The target is a bacterial type II toxin-antitoxin system HicA family toxin: MSKFDKLVKRILDGQSISYKEAETLLKKMGFDLRIRGSHHVFSKPDHERNVSLKIRNQLLSYQIRLLQEVLKDHGY

The starting antibody Fv, numbered sequentially along each chain, is: VH: QVQLVQSGAEVKKPGASVKVSCKAFGYTFSKNRIHWVRQAPGQGLEWVGWISPKKGRTKYAQKFQGRVTMTRDTSISTAYMELSRLRSDDTAVYYCAREKYIRGHRVLDVWGQGTMVTVSS VL: DIQMTQSPSSVSASVGDRVTIACRASQDIDNFLNWYQQRPGKAPQLLIYAASSLHSGVPSRFSGSGSGTDFTLTINSLQPEDFATYYCQQNLNNIFTFGGGTKLEIK

Predicted structure:
Amino acid sequence: MSKFDKLVKRILDGQSISYKEAETLLKKMGFDLRIRGSHHVFSKPDHERNVSLKIRNQLLSYQIRLLQEVLKDHGY
Amino acid sequence: QVQLVQSGAEVKKPGASVKVSCKAFGYTFSKNRIHWVRQAPGQGLEWVGWISPKKGRTKYAQKFQGRVTMTRDTSISTAYMELSRLRSDDTAVYYCAREKYIRGHRVLDVWGQGTMVTVSS
Amino acid sequence: DIQMTQSPSSVSASVGDRVTIACRASQDIDNFLNWYQQRPGKAPQLLIYAASSLHSGVPSRFSGSGSGTDFTLTINSLQPEDFATYYCQQNLNNIFTFGGGTKLEIK
Repeated sequence: MSKFDKLVKRILDGQSISYKEAETLLKKMGFDLRIRGSHHVFSKPDHERNVSLKIRNQLLSYQIRLLQEVLKDHGY
Repeated sequence: QVQLVQSGAEVKKPGASVKVSCKAFGYTFSKNRIHWVRQAPGQGLEWVGWISPKKGRTKYAQKFQGRVTMTRDTSISTAYMELSRLRSDDTAVYYCAREKYIRGHRVLDVWGQGTMVTVSS
Repeated sequence: DIQMTQSPSSVSASVGDRVTIACRASQDIDNFLNWYQQRPGKAPQLLIYAASSLHSGVPSRFSGSGSGTDFTLTINSLQPEDFATYYCQQNLNNIFTFGGGTKLEIK
């Protein structure tokens, strides 16, 4: 199982991940990073859902649920 | 049934422009990028770029930057690729292909039949 | 840009043979690699996505493996309809790159 697939499985299982892991996932999926103050905003031209994250060792539950919705938008 | 149907073959002289069309059937055109990929006779596949039909945003391979323009008309579910200042080495079959996400991976799952563009003096 | 190198450029094989085609990326692309089959005179068709996942309707004699930079397409028990050119393609980020292709010729 690839590094990307393992990370996706952790998110879909509801496990927390770090900001750095989320950044890696989103960039691999084609999101661009724009920093707005303390918020790191990920977007891409053909996707309506933006993802706004703060740097954390463990993302909060609602941020994990947001990433789950992003994965559903991408064929999960 | 999802299908992409392209315009017919073109013969052009060096220095001219060509505009190839790609009409989509069987899905919501605005939801998926359309890629253009060309293949010179006896050669491999070469990615030209993509267009996102919803907002008309584009990305072009560096080789084609400044010579290619991709557009679309969402009212008729059609994507276009225009290549200007044609040279003989632009002679190729030009394909359009639909991008789809399968578990976070982008694939070109449906391809048009191809449009032969011949550039000769 | 990420360069994709395929080897061999061509291979001759007999029906029933096992054929292996290699693809190398110039940098780590995780499993963001697809394989396409192109029969003579036809548009390419998706075979494998995510390095190893078979696309719907693709026969089980096809398999893909690899991650990072080194990838392999394997055809077990080659059939006459497998006479085609095979392309790998990276899809990391927003830029696609195809390998140069491997032409499979049946003896």

All structures and binding changes described here are computed predictions, not experimental observations.

How does heavy-chain G104Y affect binding? Predicted binding is impaired. In the starting design, the first reference, Gly104 of CDR-H3 makes a backbone-to-backbone hydrogen bond with target His74. The tyrosine variant cannot be placed reliably, perhaps because the loop needs glycine's small size or flexibility.

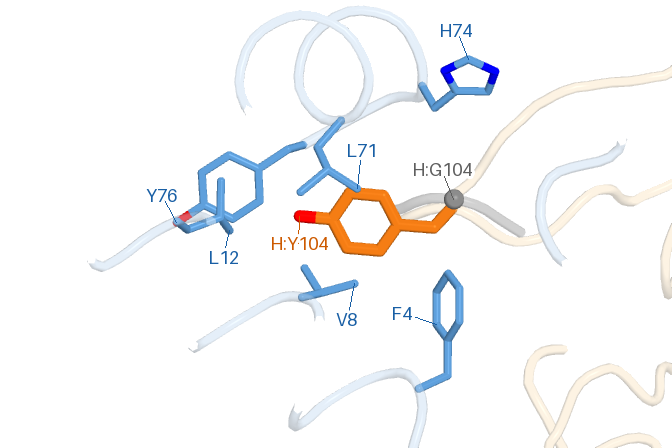
Heavy-chain G104Y is shown with the old residue gray, the new one orange, and target residues including Phe4, His74 and Tyr76 blue. Dashes in these pictures mark polar contacts in a single prediction; the text follows the consensus of the predictions, so the two can differ.

Do heavy-chain R57T and R103K together alter binding? They don't appear to in the model, so the reference stays. Threonine at 57 in CDR-H2 rests against target Pro45, as arginine does. Lys103 in CDR-H3 keeps the contacts with target Tyr76 but loses backbone hydrogen bonds to His74 and Gly75, while heavy-chain Lys54 gains packing against target Glu48. These changes may offset each other.

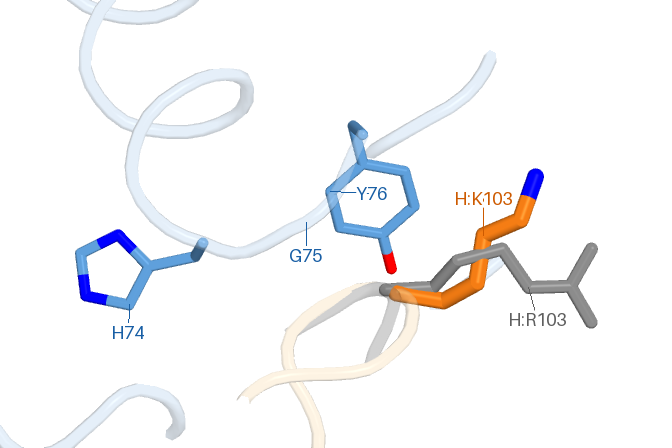
Heavy-chain R103K appears beside target His74, Gly75 and Tyr76.

Can light-chain N94L be regarded as beneficial? No, it is predicted to be detrimental. Asn94 in CDR-L3 hydrogen-bonds to the backbone of target Gly30. Leucine's side chain cannot do so, which may help explain why this variant has no dependable modelled complex.

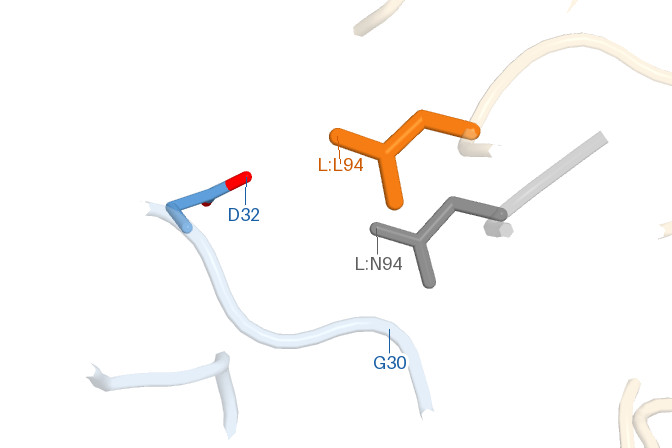
Light-chain N94L is shown with target Gly30 and Asp32.

Would light-chain D30I hurt the antibody's grip? Yes, it is expected to weaken it greatly. Asp30 in CDR-L1 hydrogen-bonds to target Ser2 and the Phe4 backbone, lies against Phe4, and forms a salt bridge with Lys28. The variant's placement is uncertain, but isoleucine offers neither the charge nor the hydrogen-bond acceptors of aspartate.

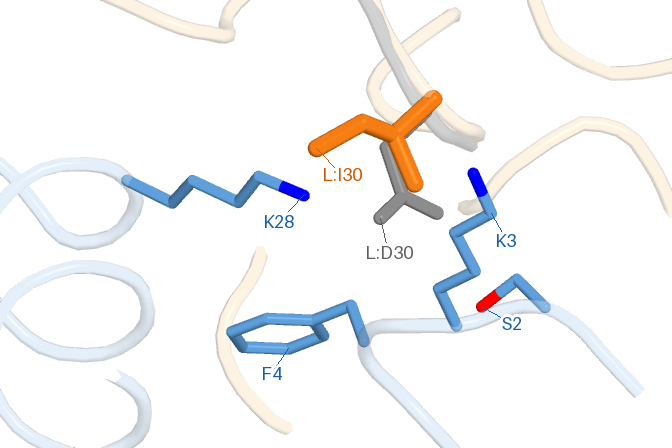
Light-chain D30I is overlaid on the reference pose near target Ser2, Phe4 and Lys28.

Would light-chain D30E outcompete the reference? No, it is predicted to lose, and no clear binding arrangement emerges. Glutamate keeps the charge but is one carbon longer, suggesting that engaging target Ser2, Phe4 and Lys28 together also depends on aspartate's reach.

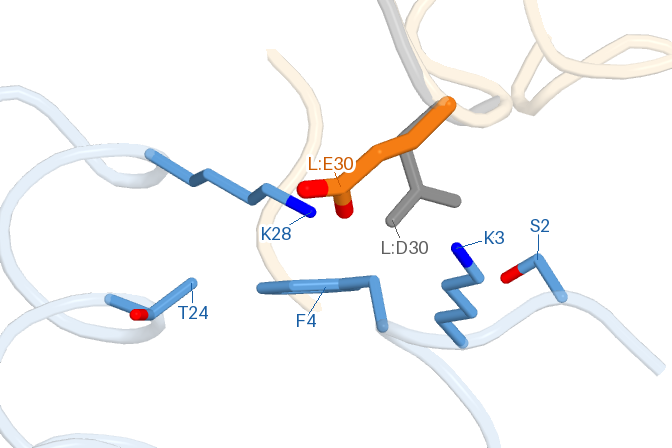
Light-chain D30E is overlaid on the reference pose near target Ser2, Phe4 and Lys28.

What is the outcome of heavy-chain R33L with light-chain D30S? Modelled binding is impaired. Arg33 in CDR-H1 presses against target Asp46 and forms a salt bridge with it, while Asp30 pairs with target Lys28. Both antibody charges disappear and the complex becomes uncertain, though this round cannot separate the two effects.

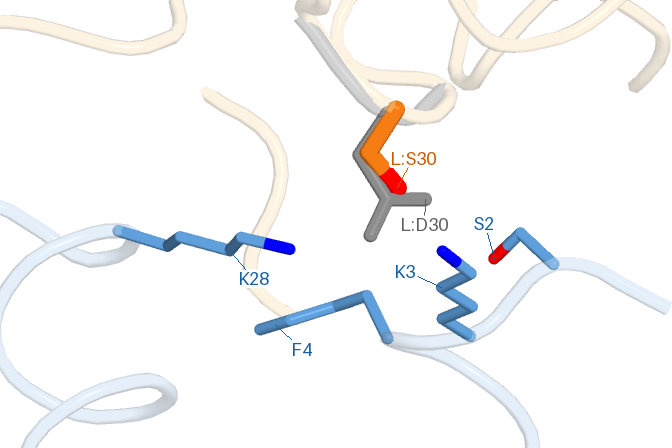
Light-chain D30S is superimposed on the reference pose beside target Ser2, Phe4 and Lys28.

Do heavy-chain R57Q and G104D affect binding? They seem to: predicted binding weakens sharply. Arg57 normally meets target Pro45 and Gly104 bonds to target His74, but the variant yields no trustworthy contacts. The result fits a need for glycine at 104, although Gln57 may contribute.

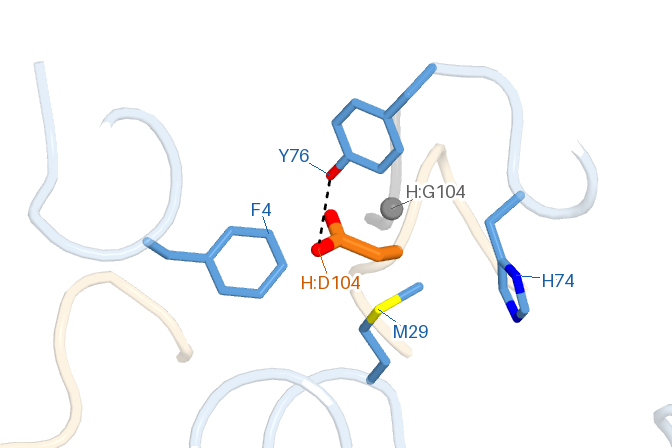
Heavy-chain G104D appears with target Phe4, Met29, His74 and Tyr76.

Can heavy-chain K55V with light-chain F32N be considered beneficial? No, the pair is computed to be highly detrimental. Lys55 only grazes target Pro45, whereas Phe32 in CDR-L1 lies against target Phe4 and Lys28. Losing the aromatic ring is a plausible cause, but neither mutation is tested alone and the variant's structure is unreliable.

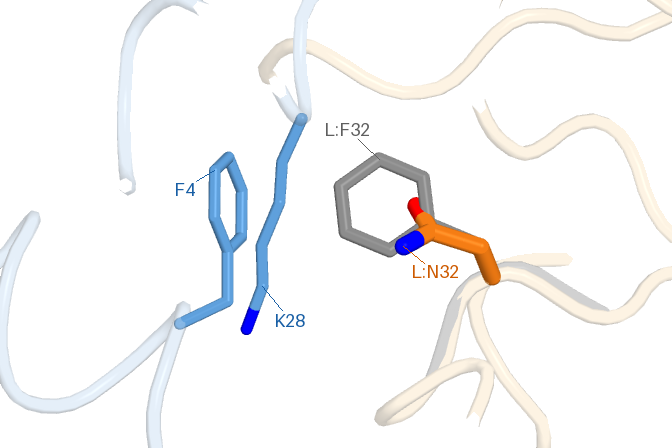
Light-chain F32N is laid onto the reference pose beside target Phe4 and Lys28.

Would heavy-chain S52A loosen the antibody's hold? No, it is predicted to improve it, and this variant becomes the reference. Ser52 in CDR-H2 brushes target Asp46, while alanine brushes Pro45. Such faint contacts do not explain the gain, though shedding a poorly satisfied hydroxyl might help.

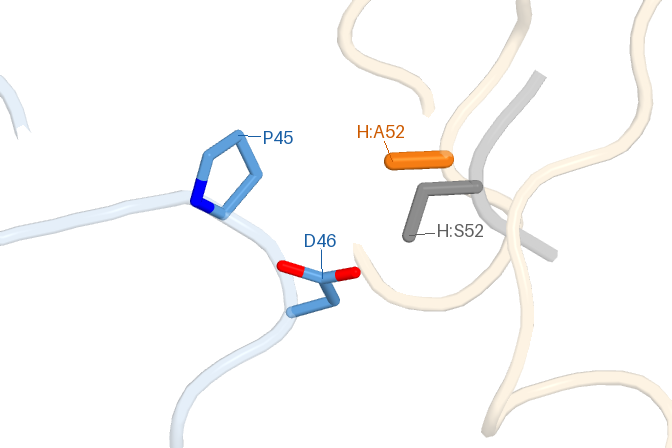
Heavy-chain S52A is shown beside target Pro45 and Asp46.

Would light-chain N94R outcompete this reference? No, the model suggests it would lose. Asn94 now only skims target Gly30 and Asp32, whereas arginine packs against Asp32 and Pro45 and forms a salt bridge with Asp32. However, heavy-chain Arg103 loses its backbone hydrogen bond to target Gly75, so the local gain may come at a cost to the overall fit.

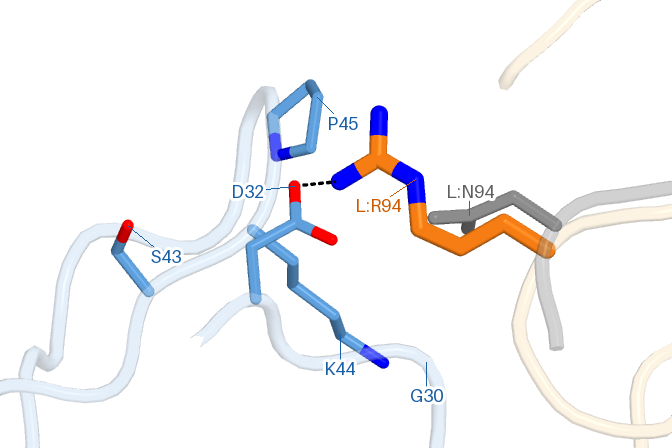
Light-chain N94R appears with target Gly30, Asp32 and Pro45.

How does heavy-chain I102L fare? Predicted binding improves, and the mutation joins S52A in the reference. Either side chain at this CDR-H3 position makes only glancing contact with target His74. The gains lie elsewhere: heavy-chain Ala52 settles against target Asp46, heavy-chain Arg106 hydrogen-bonds to the target Met29 backbone, and light-chain Asn93 bonds backbone to backbone with target Lys28. Leucine may therefore act indirectly, letting the loop sit better.

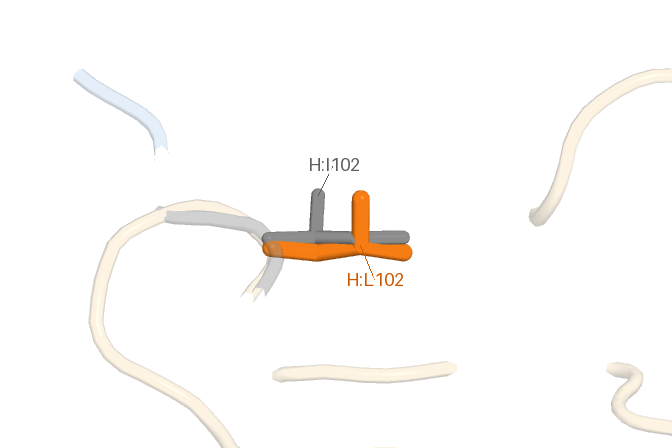
Heavy-chain I102L is shown with no target residue close enough to draw.

Does heavy-chain R103I change binding? It seems to: computed binding falls steeply. Arg103 lies along target Tyr76 and uses its backbone to hydrogen-bond with Gly75 and Tyr76. Isoleucine gives no convincing complex, possibly because a short, branched, uncharged side chain cannot support that arrangement.

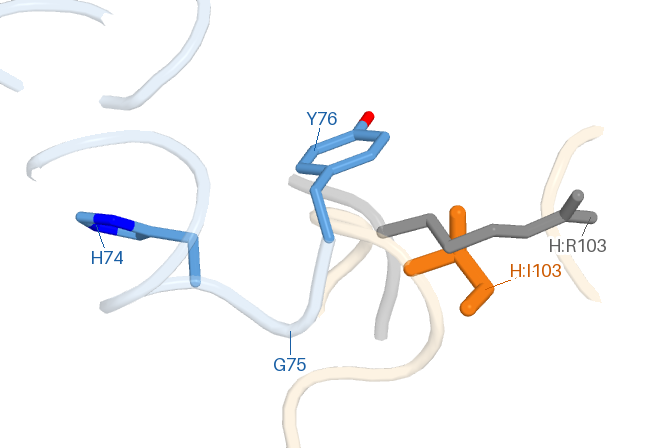
Heavy-chain R103I appears beside target His74, Gly75 and Tyr76.

Can heavy-chain R57T with E99M be regarded as beneficial? Yes, the pair is predicted to help, and both enter the reference. Thr57 maintains the packing against target Pro45. Glu99 in CDR-H3 puts a negative charge near target Asp46, which neutral methionine scarcely contacts. Relief of that repulsion is a plausible explanation, although E99M is not tested alone.

Other heavy-chain contacts shift too. Tyr101 gains a hydrogen bond and packing with target Asp46, and Arg103 trades its backbone bond to target Gly75 for one to His74. Ala52 loses its packing against target Asp46, and Arg106 its bond to target Met29.

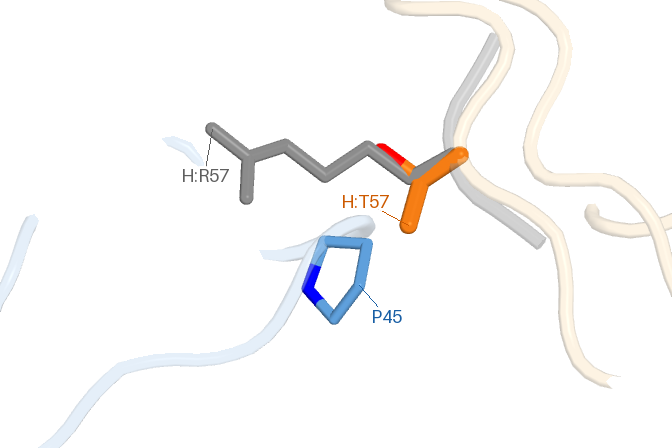
Heavy-chain R57T is shown beside target Pro45.

Would heavy-chain R103H hurt the antibody's grip? Yes, binding is expected to weaken. Histidine retains the backbone hydrogen bonds to target His74 and Tyr76 and the packing against Tyr76, and light-chain Asn94 even regains its bond to target Gly30. The contacts thus leave the loss unexplained. Alongside the lysine and isoleucine variants, it suggests a preference for a long, positively charged side chain.

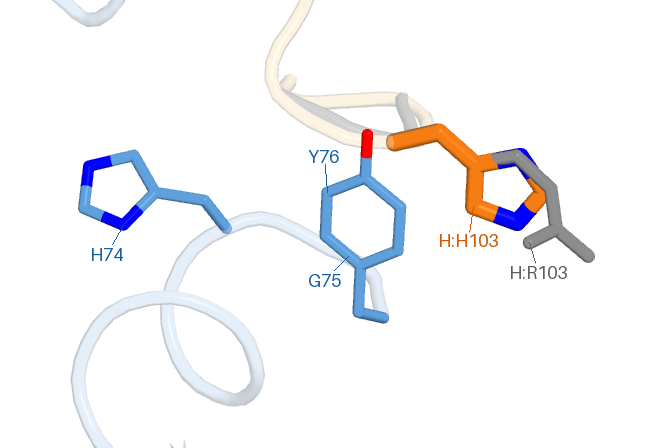
Heavy-chain R103H appears with target His74, Gly75 and Tyr76.

Would heavy-chain R106W with light-chain N31R outcompete the reference? No, it is predicted to lose by a wide margin. Arg106 in CDR-H3 hydrogen-bonds to the target Lys28 backbone, while Asn31 in CDR-L1 nestles against target Ser2 and hydrogen-bonds to Ser2 and Asp5. Bulkier replacements may disrupt both sites, but the variant cannot be positioned with confidence and neither mutation can be singled out.

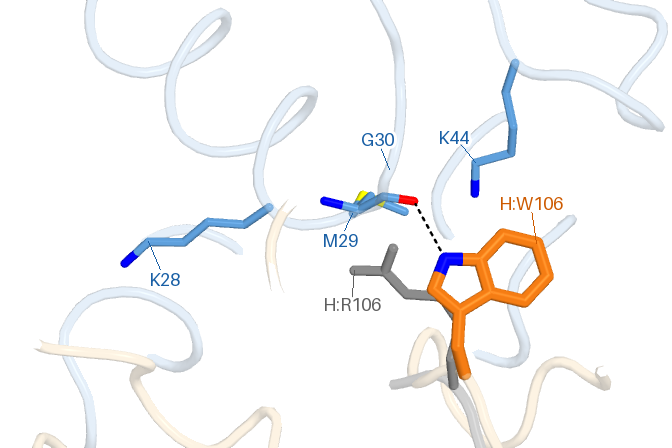
Heavy-chain R106W is shown with target Lys28, Met29, Gly30 and Lys44.

What does light-chain D30I do in the current reference? Predicted binding is again severely impaired, with no reliable complex. Asp30 still engages target Ser2, Phe4 and Lys28 in the reference, and the heavy-chain mutations apparently cannot compensate for its loss.

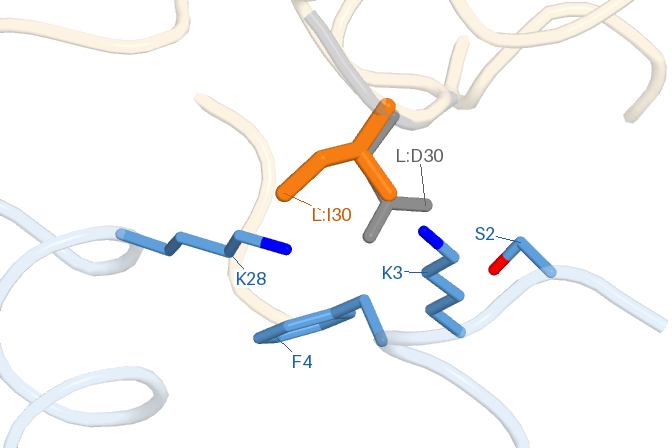
Light-chain D30I is overlaid on the current reference pose near target Ser2, Phe4 and Lys28.

The best design carries heavy-chain S52A, R57T, E99M and I102L, and is predicted to bind far better than the start: VH: QVQLVQSGAEVKKPGASVKVSCKAFGYTFSKNRIHWVRQAPGQGLEWVGWIAPKKGTTKYAQKFQGRVTMTRDTSISTAYMELSRLRSDDTAVYYCARMKYLRGHRVLDVWGQGTMVTVSS VL: DIQMTQSPSSVSASVGDRVTIACRASQDIDNFLNWYQQRPGKAPQLLIYAASSLHSGVPSRFSGSGSGTDFTLTINSLQPEDFATYYCQQNLNNIFTFGGGTKLEIK

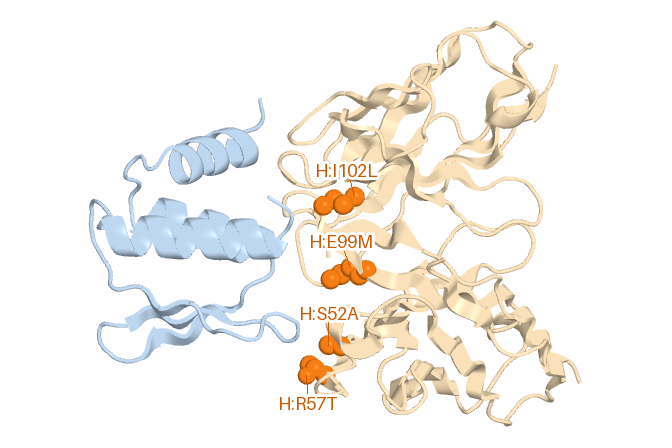
The final complex shows the target in pale blue, the antibody in pale orange, and side chains that differ from the start as orange spheres.

What does this target want from a binder? In the light chain, the predictions favor short polar residues facing target Ser2, Asp5 and Lys28, namely Asp30 and, less certainly, Asn31. Light-chain Phe32 and Leu92 supply hydrophobic packing against target Lys28, with Phe32 also covering Phe4.

In the heavy chain, they favor a long, positive side chain at 103 and glycine at 104, against the target segment from His74 to Tyr76. Arg33 and Lys54 provide positive partners for target Asp46 and Glu48, while Trp50 and Thr57 meet target Pro45. Tyr101 hydrogen-bonds to target Lys44 and Asp46, and Arg106 to the target Lys28 backbone. Alanine at 52, leucine at 102 and probably a neutral residue at 99 help despite little direct contact.

The predictions argue against lengthening or neutralizing light-chain Asp30, putting leucine or arginine at light-chain 94, putting isoleucine or histidine at heavy-chain 103, or adding bulk at heavy-chain 104. Negative charge beside target Asp46 is probably best avoided too.